Engineer: The surface in question lies on bacterial ribose 1,5-bisphosphate phosphokinase, PhnN, and spans two helical stretches and a loop.

The target is: MADGKLFYVIGPSGAGKDTLMNYARQQINGKLPVVFAHRYITRPMSAGGENHIELSQTEFLKRRELGFFALDWQSHQNFYGIGIEILSWLKMGANVVVNGSREYLPTASQRFPAMRVVLIDVSPEVLRQRLIDRGRETTSEINARIERSQLMAPVMHPNLVLLNNDQPLAETGARFIELLNS

The starting 71-residue minibinder is: MKVEIYEKGGYLYLELKTDNMKAVMIANLKSKGSEVAYFSADSDDIEEIREFRKEFEKAKKLFEEIKKRYR

This is the structural model for those sequences.
């Protein structure tokens, strides 16, 4: 009996990580032994982003004290947790997908040395078009975001897999699902 | 700018920090090819980011030299 694999998914703003993860979860729909872990976050769900499980800070800290998180970190004013249920899922042979953080990657790697890191990215050209289509930035702001994206160092990790999200959602999604079921 | 290179628990750490930018590199001293690195920048100043990246590359060279001594 082989344990499942842990997939730690990261990506810069504008790369479409959350959309891709939601697409894959919906397409899998329980047909594969692949489970998407919810994050427990002290941020309100109405703040946008992923469909996480909201906890008050008091309850989060109590659960952490009791040892109920396999991974936990703090970013700005919010706490983030991945529940210990993923340990049972992995032991039962399910692959587990985690919406991860770049800043926590070193700690997560120490706790799960065999985990695979999936870096979702896009080319500068595709990022530009997506920002234009979104229509919330001026041309100058878009240019600055593109240059900033190019200056950021690539993530390094021994089990890193790059997943380029330049193609349409369905095409990249199919590749992502194939990776998650590998 | 604050630069630290230190060993802890069988790992070699490189940390480079400013008020709004951070870069970290970690290597397992017993495993080849085990480097983990990331950058975080809460800055919109491109020249500031370029300068930070240059300093990281300088620090990385020193990190690699120190790592060689732990064979």
């Amino acid at each position: 009996m082989a344990d499942g694999k842990l997939f730690y998914v990261i990506g810069p703003s504008g790369a479409g990580k959350d959309t891709l993860m939601n697409y894959a979860r919906q397409q899998i729909n329980g047909k594969l032994p692949v489970v998407f872990a919810h994050r427990y976050i002290t941020r309100p769900m109405s703040a946008g982003g992923e469909n996480h499980i909201e906890l008050s800070q008091t309850e989060f800290l109590k659960r952490r004290e009791l040892g109920f998180f396999a991974l936990d970190w703090q970013s700005h004013q919010n706490f983030y947790g991945i529940g210990i249920e993923i340990l049972s899922w992995l032991k039962m042979g399910a692959n587990v997908v985690v919406n991860g953080s770049r800043e926590y990657l070193p700690t997560a790697s120490q706790r799960f040395p065999a985990m695979r890191v999936v870096l979702i990215d896009v080319s500068p050209e595709v990022l530009r078009q997506r920002l234009i289509d979104r229509g919330r930035e001026t041309t100058s702001e878009i240019n600055a975001r593109i240059e900033r994206s190019q200056l950021m160092a690539p993530v390094m990790h021994p089990n890193l897999v790059l997943l380029n999200n330049d193609q349409p959602l369905a095409e990249t999604g199919a590749r992502f699902i194939e990776l998650l079921n590998s | 700018m604050k630069v630290e290179i230190y060993e802890k628990g069988g790992y070699l750490y490189l940390e480079l920090k400013t008020d709004n930018m951070k870069a970290v590199m970690i290597a397992n001293l017993k495993s080849k090819g085990s480097e983990v690195a990331y950058f975080s920048a809460d800055s919109d100043d491109i020249e500031e980011i370029r300068e930070f990246r240059k300093e990281f590359e300088k620090a990385k060279k020193l990190f690699e030299e120190i790592k060689k001594r732990y064979r």

Analyst: Every structure and binding outcome here is computed, not measured. The starting binder has no reliable predicted placement on the target.

Engineer: What do the binder edits V36->F/R50->W, in strand 4 and the helix, do to binding strength?

Analyst: Predicted binding strength decreases. Both edits add aromatic bulk, but neither design docks convincingly, so contacts can't explain the drop.

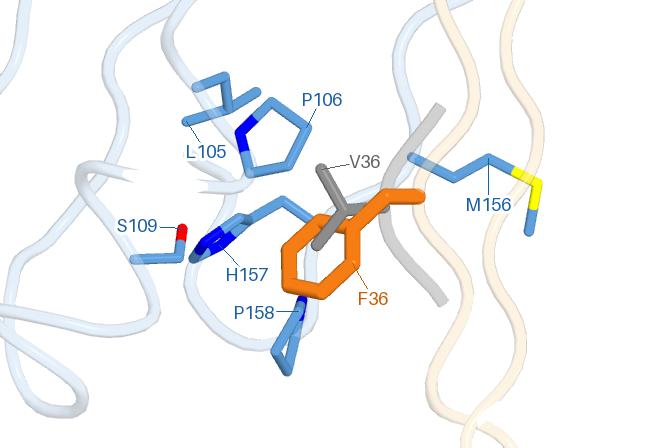
V36->F near target L105, P106 and H157, with the old side chain gray, the new one orange and target residues blue. In every panel, a dashed line is a polar contact in that particular model; the description keeps to bonds found in a majority of the models.

Engineer: Does R50->L alone compromise binding relative to the running best?

Analyst: Yes, the prediction is worse. Leucine removes a positive charge from the helix, but the placement stays too uncertain to identify a lost partner.

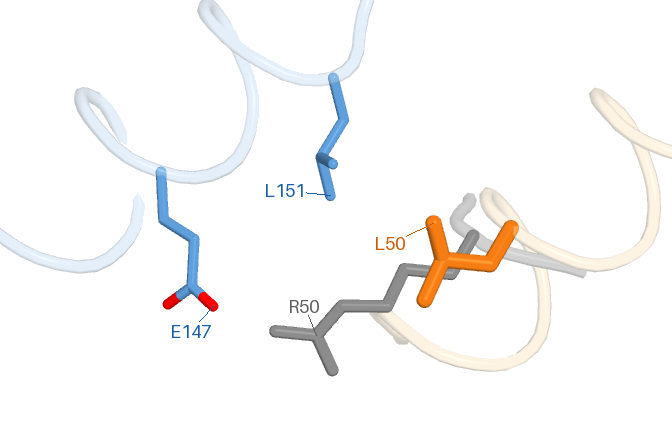
R50->L near target E147 and L151.

Engineer: Does D42->F/I46->M/R50->E improve recognition of the target?

Analyst: No, predicted recognition worsens. A loop acid becomes aromatic, while the helix gains a flexible methionine and a reversed charge. No dependable interface emerges to tell their effects apart.

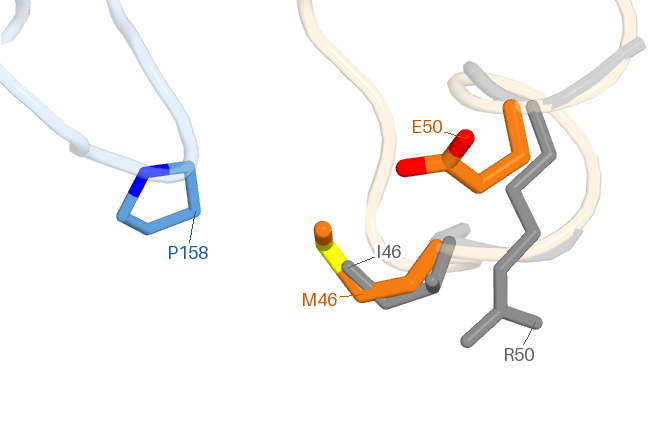
I46->M/R50->E with target P158, the old binder overlaid on the new pose.

Engineer: Before I order V24->I, in strand 3, does it hurt binding?

Analyst: No, it's predicted to be essentially neutral. One extra carbon leaves the docking unresolved, and the starting design stays.

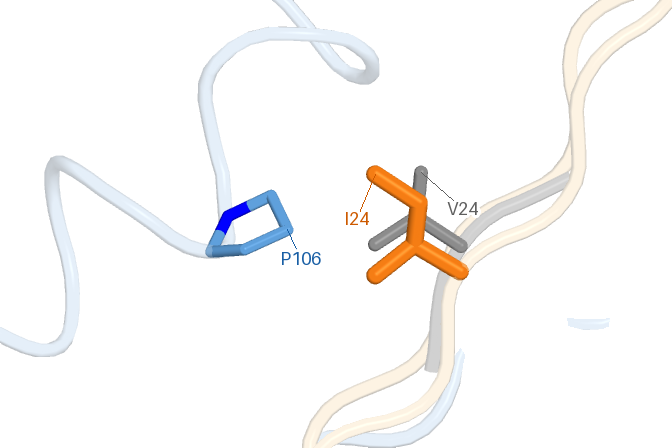
V24->I near target P106.

Engineer: Would I regret ordering A37->V/S43->W?

Analyst: Probably; modelled binding gets worse. Both side chains grow, in strand 4 and the following loop, with no trustworthy contacts to say which matters.

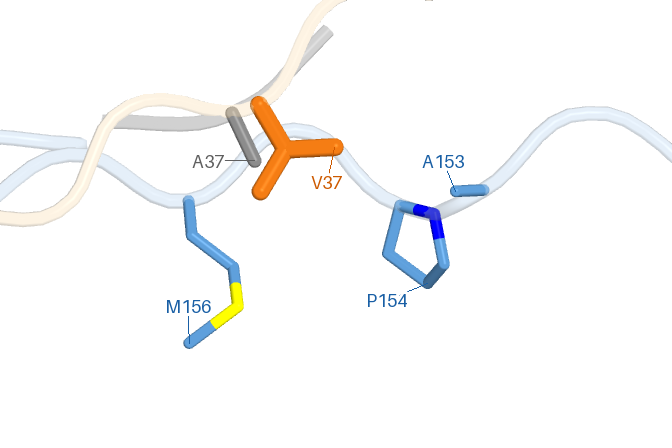
A37->V near target A153, P154 and M156.

Engineer: How does Y11->F/E35->N/F39->W affect binding strength?

Analyst: Predicted strength is about unchanged. Removing a hydroxyl in strand 2, neutralizing a loop acid and enlarging a strand 4 ring still leaves the binder unsettled. They aren't kept.

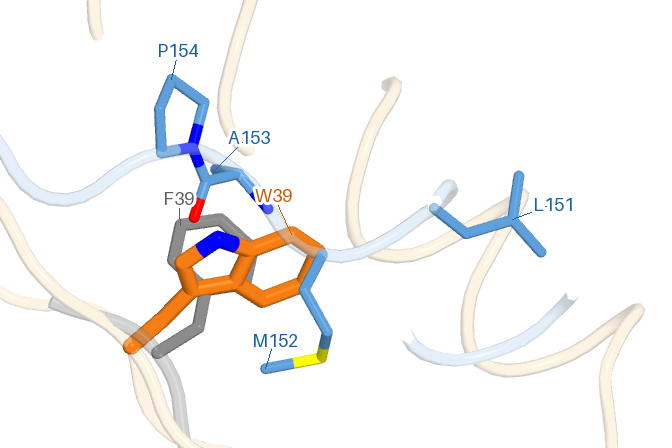
F39->W near target L151 through P154.

Engineer: Does Y13->M/A41->V/K60->Y compromise binding?

Analyst: Yes, it's expected to. These edits touch strand 2, strand 4 and the helix, and without a credible complex the cause is unclear.

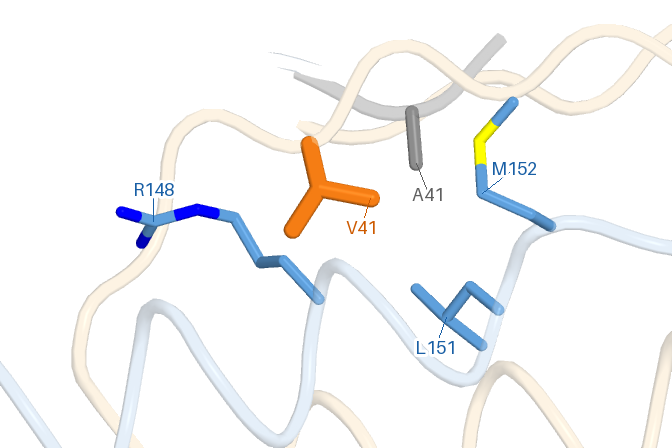
A41->V near target R148, L151 and M152.

Engineer: Does Y11->H/S40->A/A41->L give better recognition?

Analyst: No, computed recognition worsens. Strand 2 gains a histidine, and strand 4 loses a hydroxyl and gains bulk. The docking remains too uncertain to explain it.

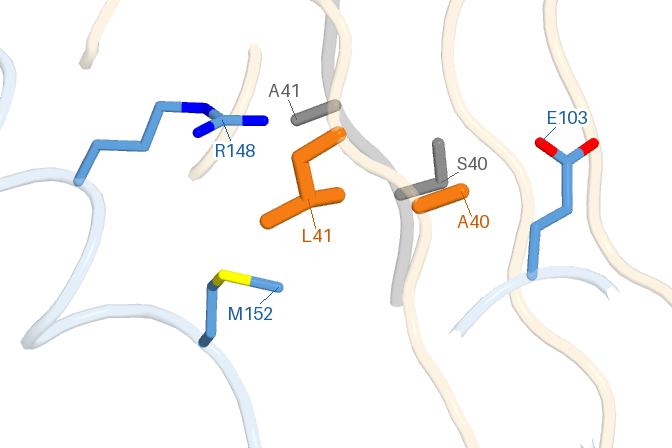
S40->A/A41->L near target E103, R148 and M152.

Engineer: Before S40->F/R53->Y goes on the order sheet, does it hurt binding?

Analyst: Yes, predicted binding suffers. Aromatic rings replace polar side chains in strand 4 and the helix, again without a firm placement. The starting design remains the running best.

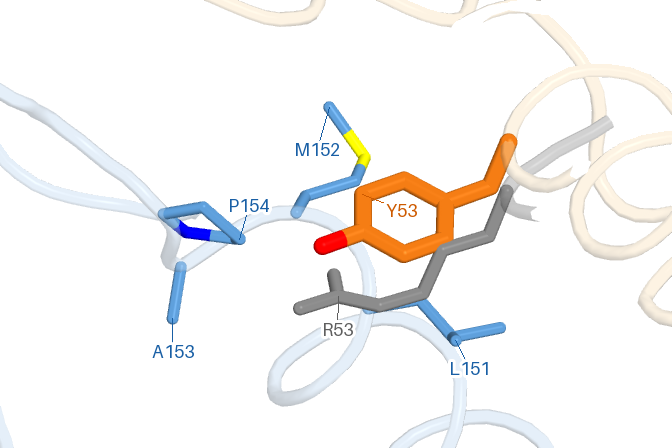
R53->Y near target L151 through P154.

Engineer: Is A37->G something I'd regret ordering?

Analyst: No, predicted binding improves greatly, making this the running best. The binder now docks confidently, with G37 in strand 4 forming a backbone-to-backbone hydrogen bond to target M156. Removing the methyl group plausibly lets the two main chains approach, or permits a backbone shape that alanine resists. That fits the poorer showing of the variant with valine here, though it carried a second edit.

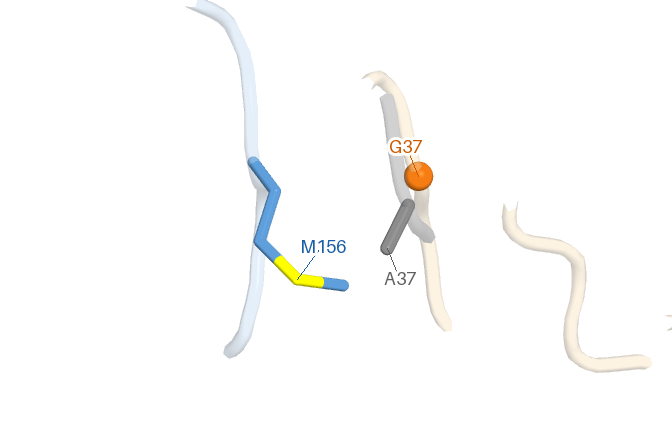
A37->G beside target M156.

Engineer: What is the impact of I26->Q, in strand 3?

Analyst: Predicted binding strength increases, and the edit is kept. Isoleucine only packed against target P106. Glutamine keeps that packing and hydrogen-bonds to the proline's backbone, so its amide probably satisfies a polar group that a hydrocarbon cannot. Meanwhile, binder Y11 gains contact with target Q110, and binder V36 loses target S109.

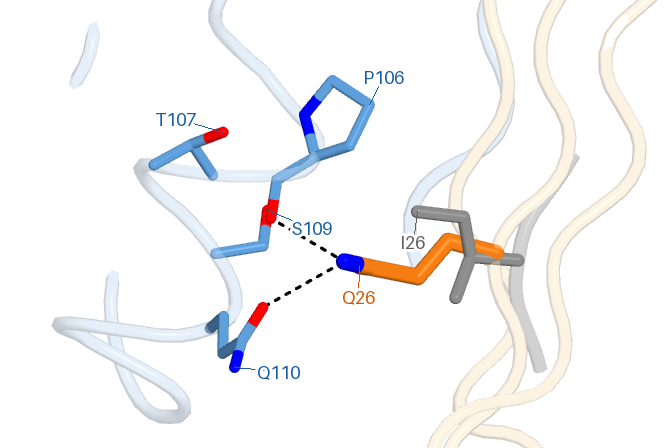
I26->Q near target P106, S109 and Q110.

Engineer: Does I46->L/E65->A, both in the helix, compromise binding?

Analyst: No, it's a predicted improvement, and both carry forward. Isoleucine packed against target E147, R148 and L151, whereas leucine reaches A144, E147 and R148. Its different branching may fit that target helix better, and leucine is also a good helix former. Binder position 65 makes no lasting contact either way, but alanine could stabilize the helix, so the credit can't be divided.

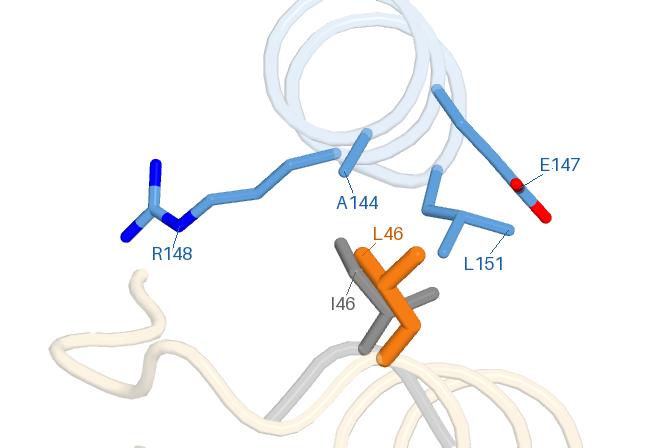
I46->L against target A144, E147, R148 and L151.

Engineer: Does Q26->R/S43->H improve recognition?

Analyst: No, predicted recognition worsens sharply. Binder R26 keeps glutamine's contacts with target P106 and adds packing and a hydrogen bond with target Q110, while binder Y11 and Y13 lose their hold on that residue. Arginine may be displacing them. Binder H43 retains serine's backbone hydrogen bond to target R148.

Elsewhere, binder D44 gains a salt bridge to R148, binder F39 reaches target P154, and binder R50 loses target L151. With gains and losses on both sides, the contacts don't fully explain so large a drop.

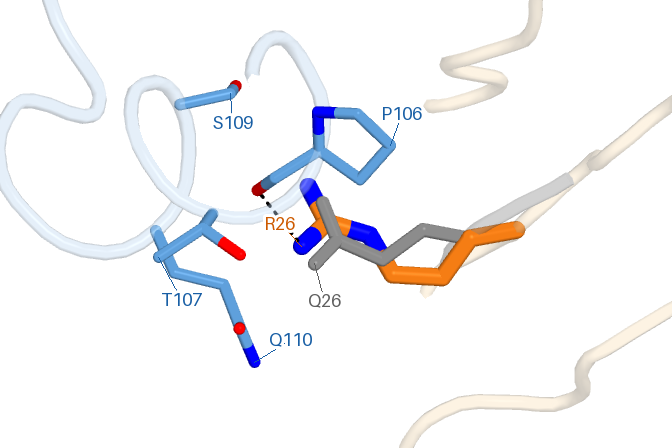
Q26->R near target P106, S109 and Q110.

Engineer: Before I order F39->M/S43->T/A59->Q, does it hurt binding?

Analyst: No, it's predicted to help, and this becomes the running best. Binder M39 packs against target M152 and A153 as phenylalanine did, and adds a backbone hydrogen bond to target R102. Its flexibility may let strand 4 sit closer.

In the binder's loop, T43 keeps the backbone hydrogen bond to target R148, and D44 gains a salt bridge to that arginine. Helix position 59 has no steady contact before or after. No edit is isolated as the cause.

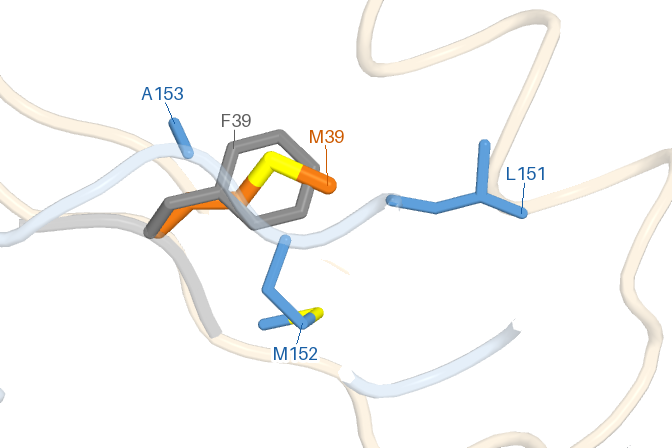
F39->M near target L151, M152 and A153.

Engineer: Would I regret V24->H/F56->Y/E64->F?

Analyst: No, modelled binding improves, so all three stay. Binder V24 only grazed target P106, whereas histidine packs against it, and flat rings often suit proline. In the helix, Y56 keeps phenylalanine's packing on target A153, and F64 brushes target M156 where glutamate had no steady contact. Binder K22 also gains a salt bridge to target E103. Any of these could contribute.

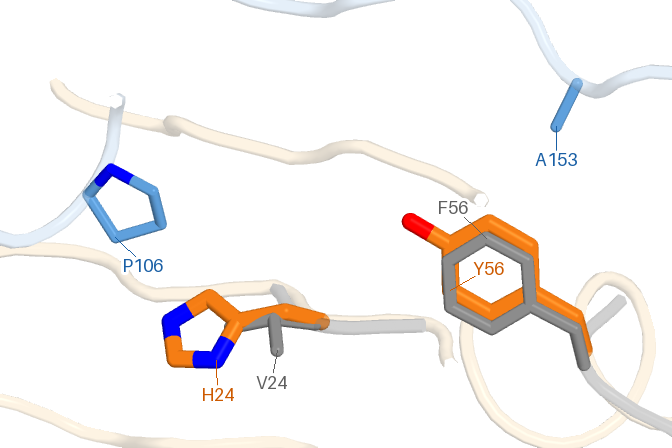
V24->H/F56->Y near target P106 and A153.

Engineer: What does D44->E, in the loop, do to binding strength?

Analyst: Predicted strength is about the same, so aspartate stays. Both acids form a salt bridge with target R148, and glutamate's additional packing there brings no clear benefit. The charge probably matters more than the length.

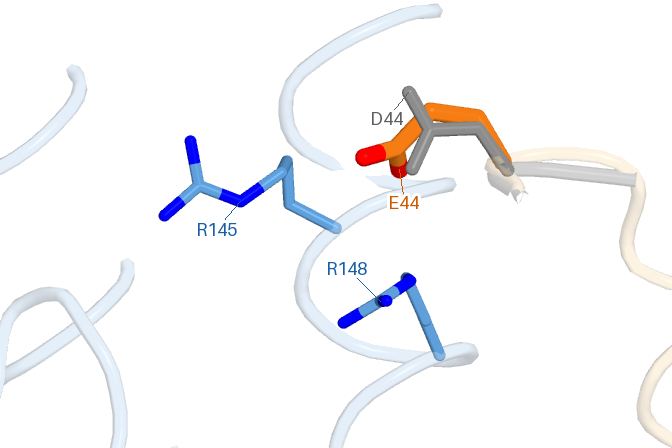
D44->E near target R145 and R148.

Engineer: Does R50->F/R53->Q compromise binding relative to the running best?

Analyst: Yes, severely in the prediction, and the binder no longer docks reliably. Binder R50 formed a salt bridge with target E147 and packed on L151. Binder R53 hydrogen-bonded to the backbone of target L151 and M152 and packed on A153. Phenylalanine cannot pair with an acid, and glutamine is shorter and neutral. The arginines probably anchor the helix, though this variant can't separate their roles.

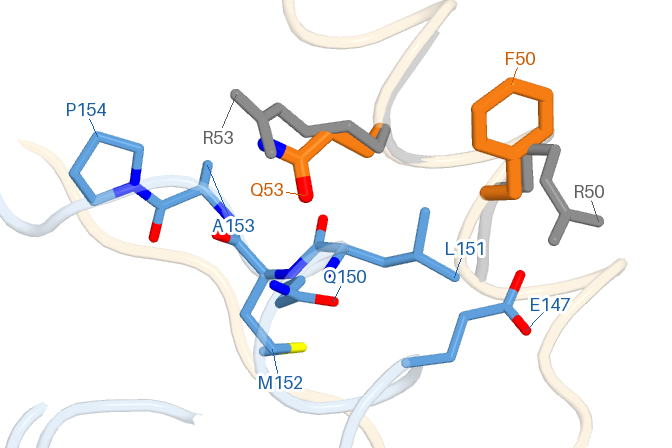
R50->F/R53->Q overlaid on the earlier design's pose, near target E147 and L151 through A153.

Engineer: Does I49->Y/R53->V/E57->L, all in the helix, improve recognition?

Analyst: No, predicted recognition worsens. Binder Y49 keeps isoleucine's packing on target R148 and L151 and adds a hydrogen bond to the R148 backbone. But V53 merely packs on target M152, giving up arginine's hydrogen bonds and its contact with A153. Position 57's glancing contact moves from target A153 to M152.

Binder Q26 gains packing on target Q110, while binder V36, M39 and S40 lose packing on target P106, A153 and E103, respectively. Losing R53 is a plausible cause, but it isn't isolated.

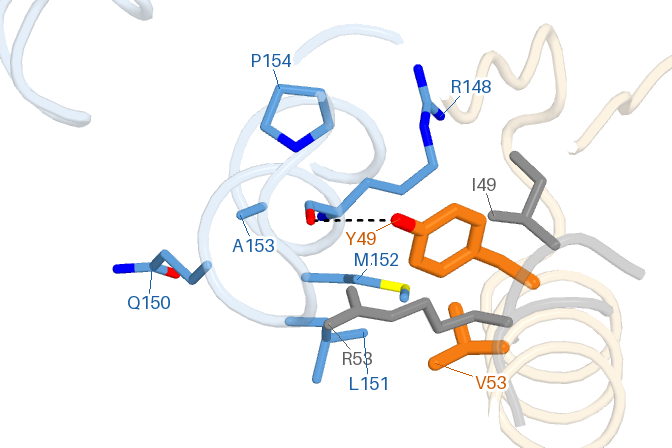
I49->Y/R53->V near target R148, L151, M152 and A153.

Engineer: Which design is best overall?

Analyst: The one combining A37->G, I26->Q, I46->L/E65->A, F39->M/S43->T/A59->Q and V24->H/F56->Y/E64->F. It has a confident interface and far better predicted binding than the start.

Its sequence is: MKVEIYEKGGYLYLELKTDNMKAHMQANLKSKGSEVGYMSADTDDLEEIREFRKEYEKQKKLFFAIKKRYR

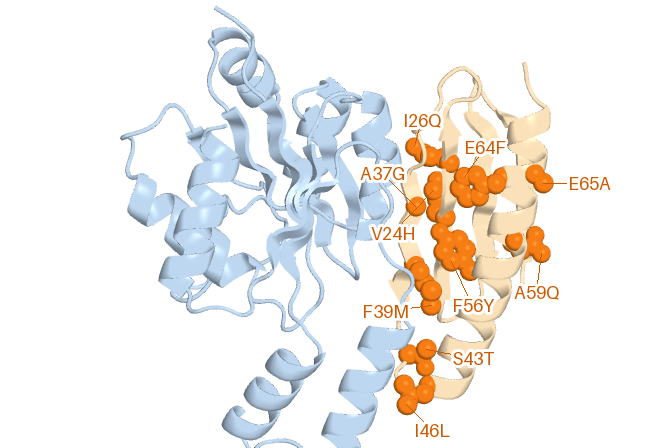
The whole final complex, with the target pale blue, the binder pale orange and side chains that differ from the start as orange spheres.

Engineer: What does this target want from a binder?

Analyst: The predictions favor glycine at binder position 37, bonding backbone to backbone with target M156, and glutamine at 26, bonding to target P106 and Q110. Those two edits have the clearest individual support. Binder H24, V36 and Y38 pack around target P106, Y11 and Y13 engage target Q110, and K22 and S40 give target E103 polar partners.

Along the other target helix and its loop, the predictions favor aliphatic side chains at binder 46 and 49 against target R148 and L151, with M39 and Y56 against target A153. They also favor an acid at binder 44 for target R148, and arginines at 50 and 53 for target E147 and the L151–M152 backbone.

Avoid a side chain at 37 and replacing either arginine. Be wary of combining R26 with H43, and of enlarging 41, though those warnings come only from grouped edits. Extra contacts alone don't guarantee better predicted binding.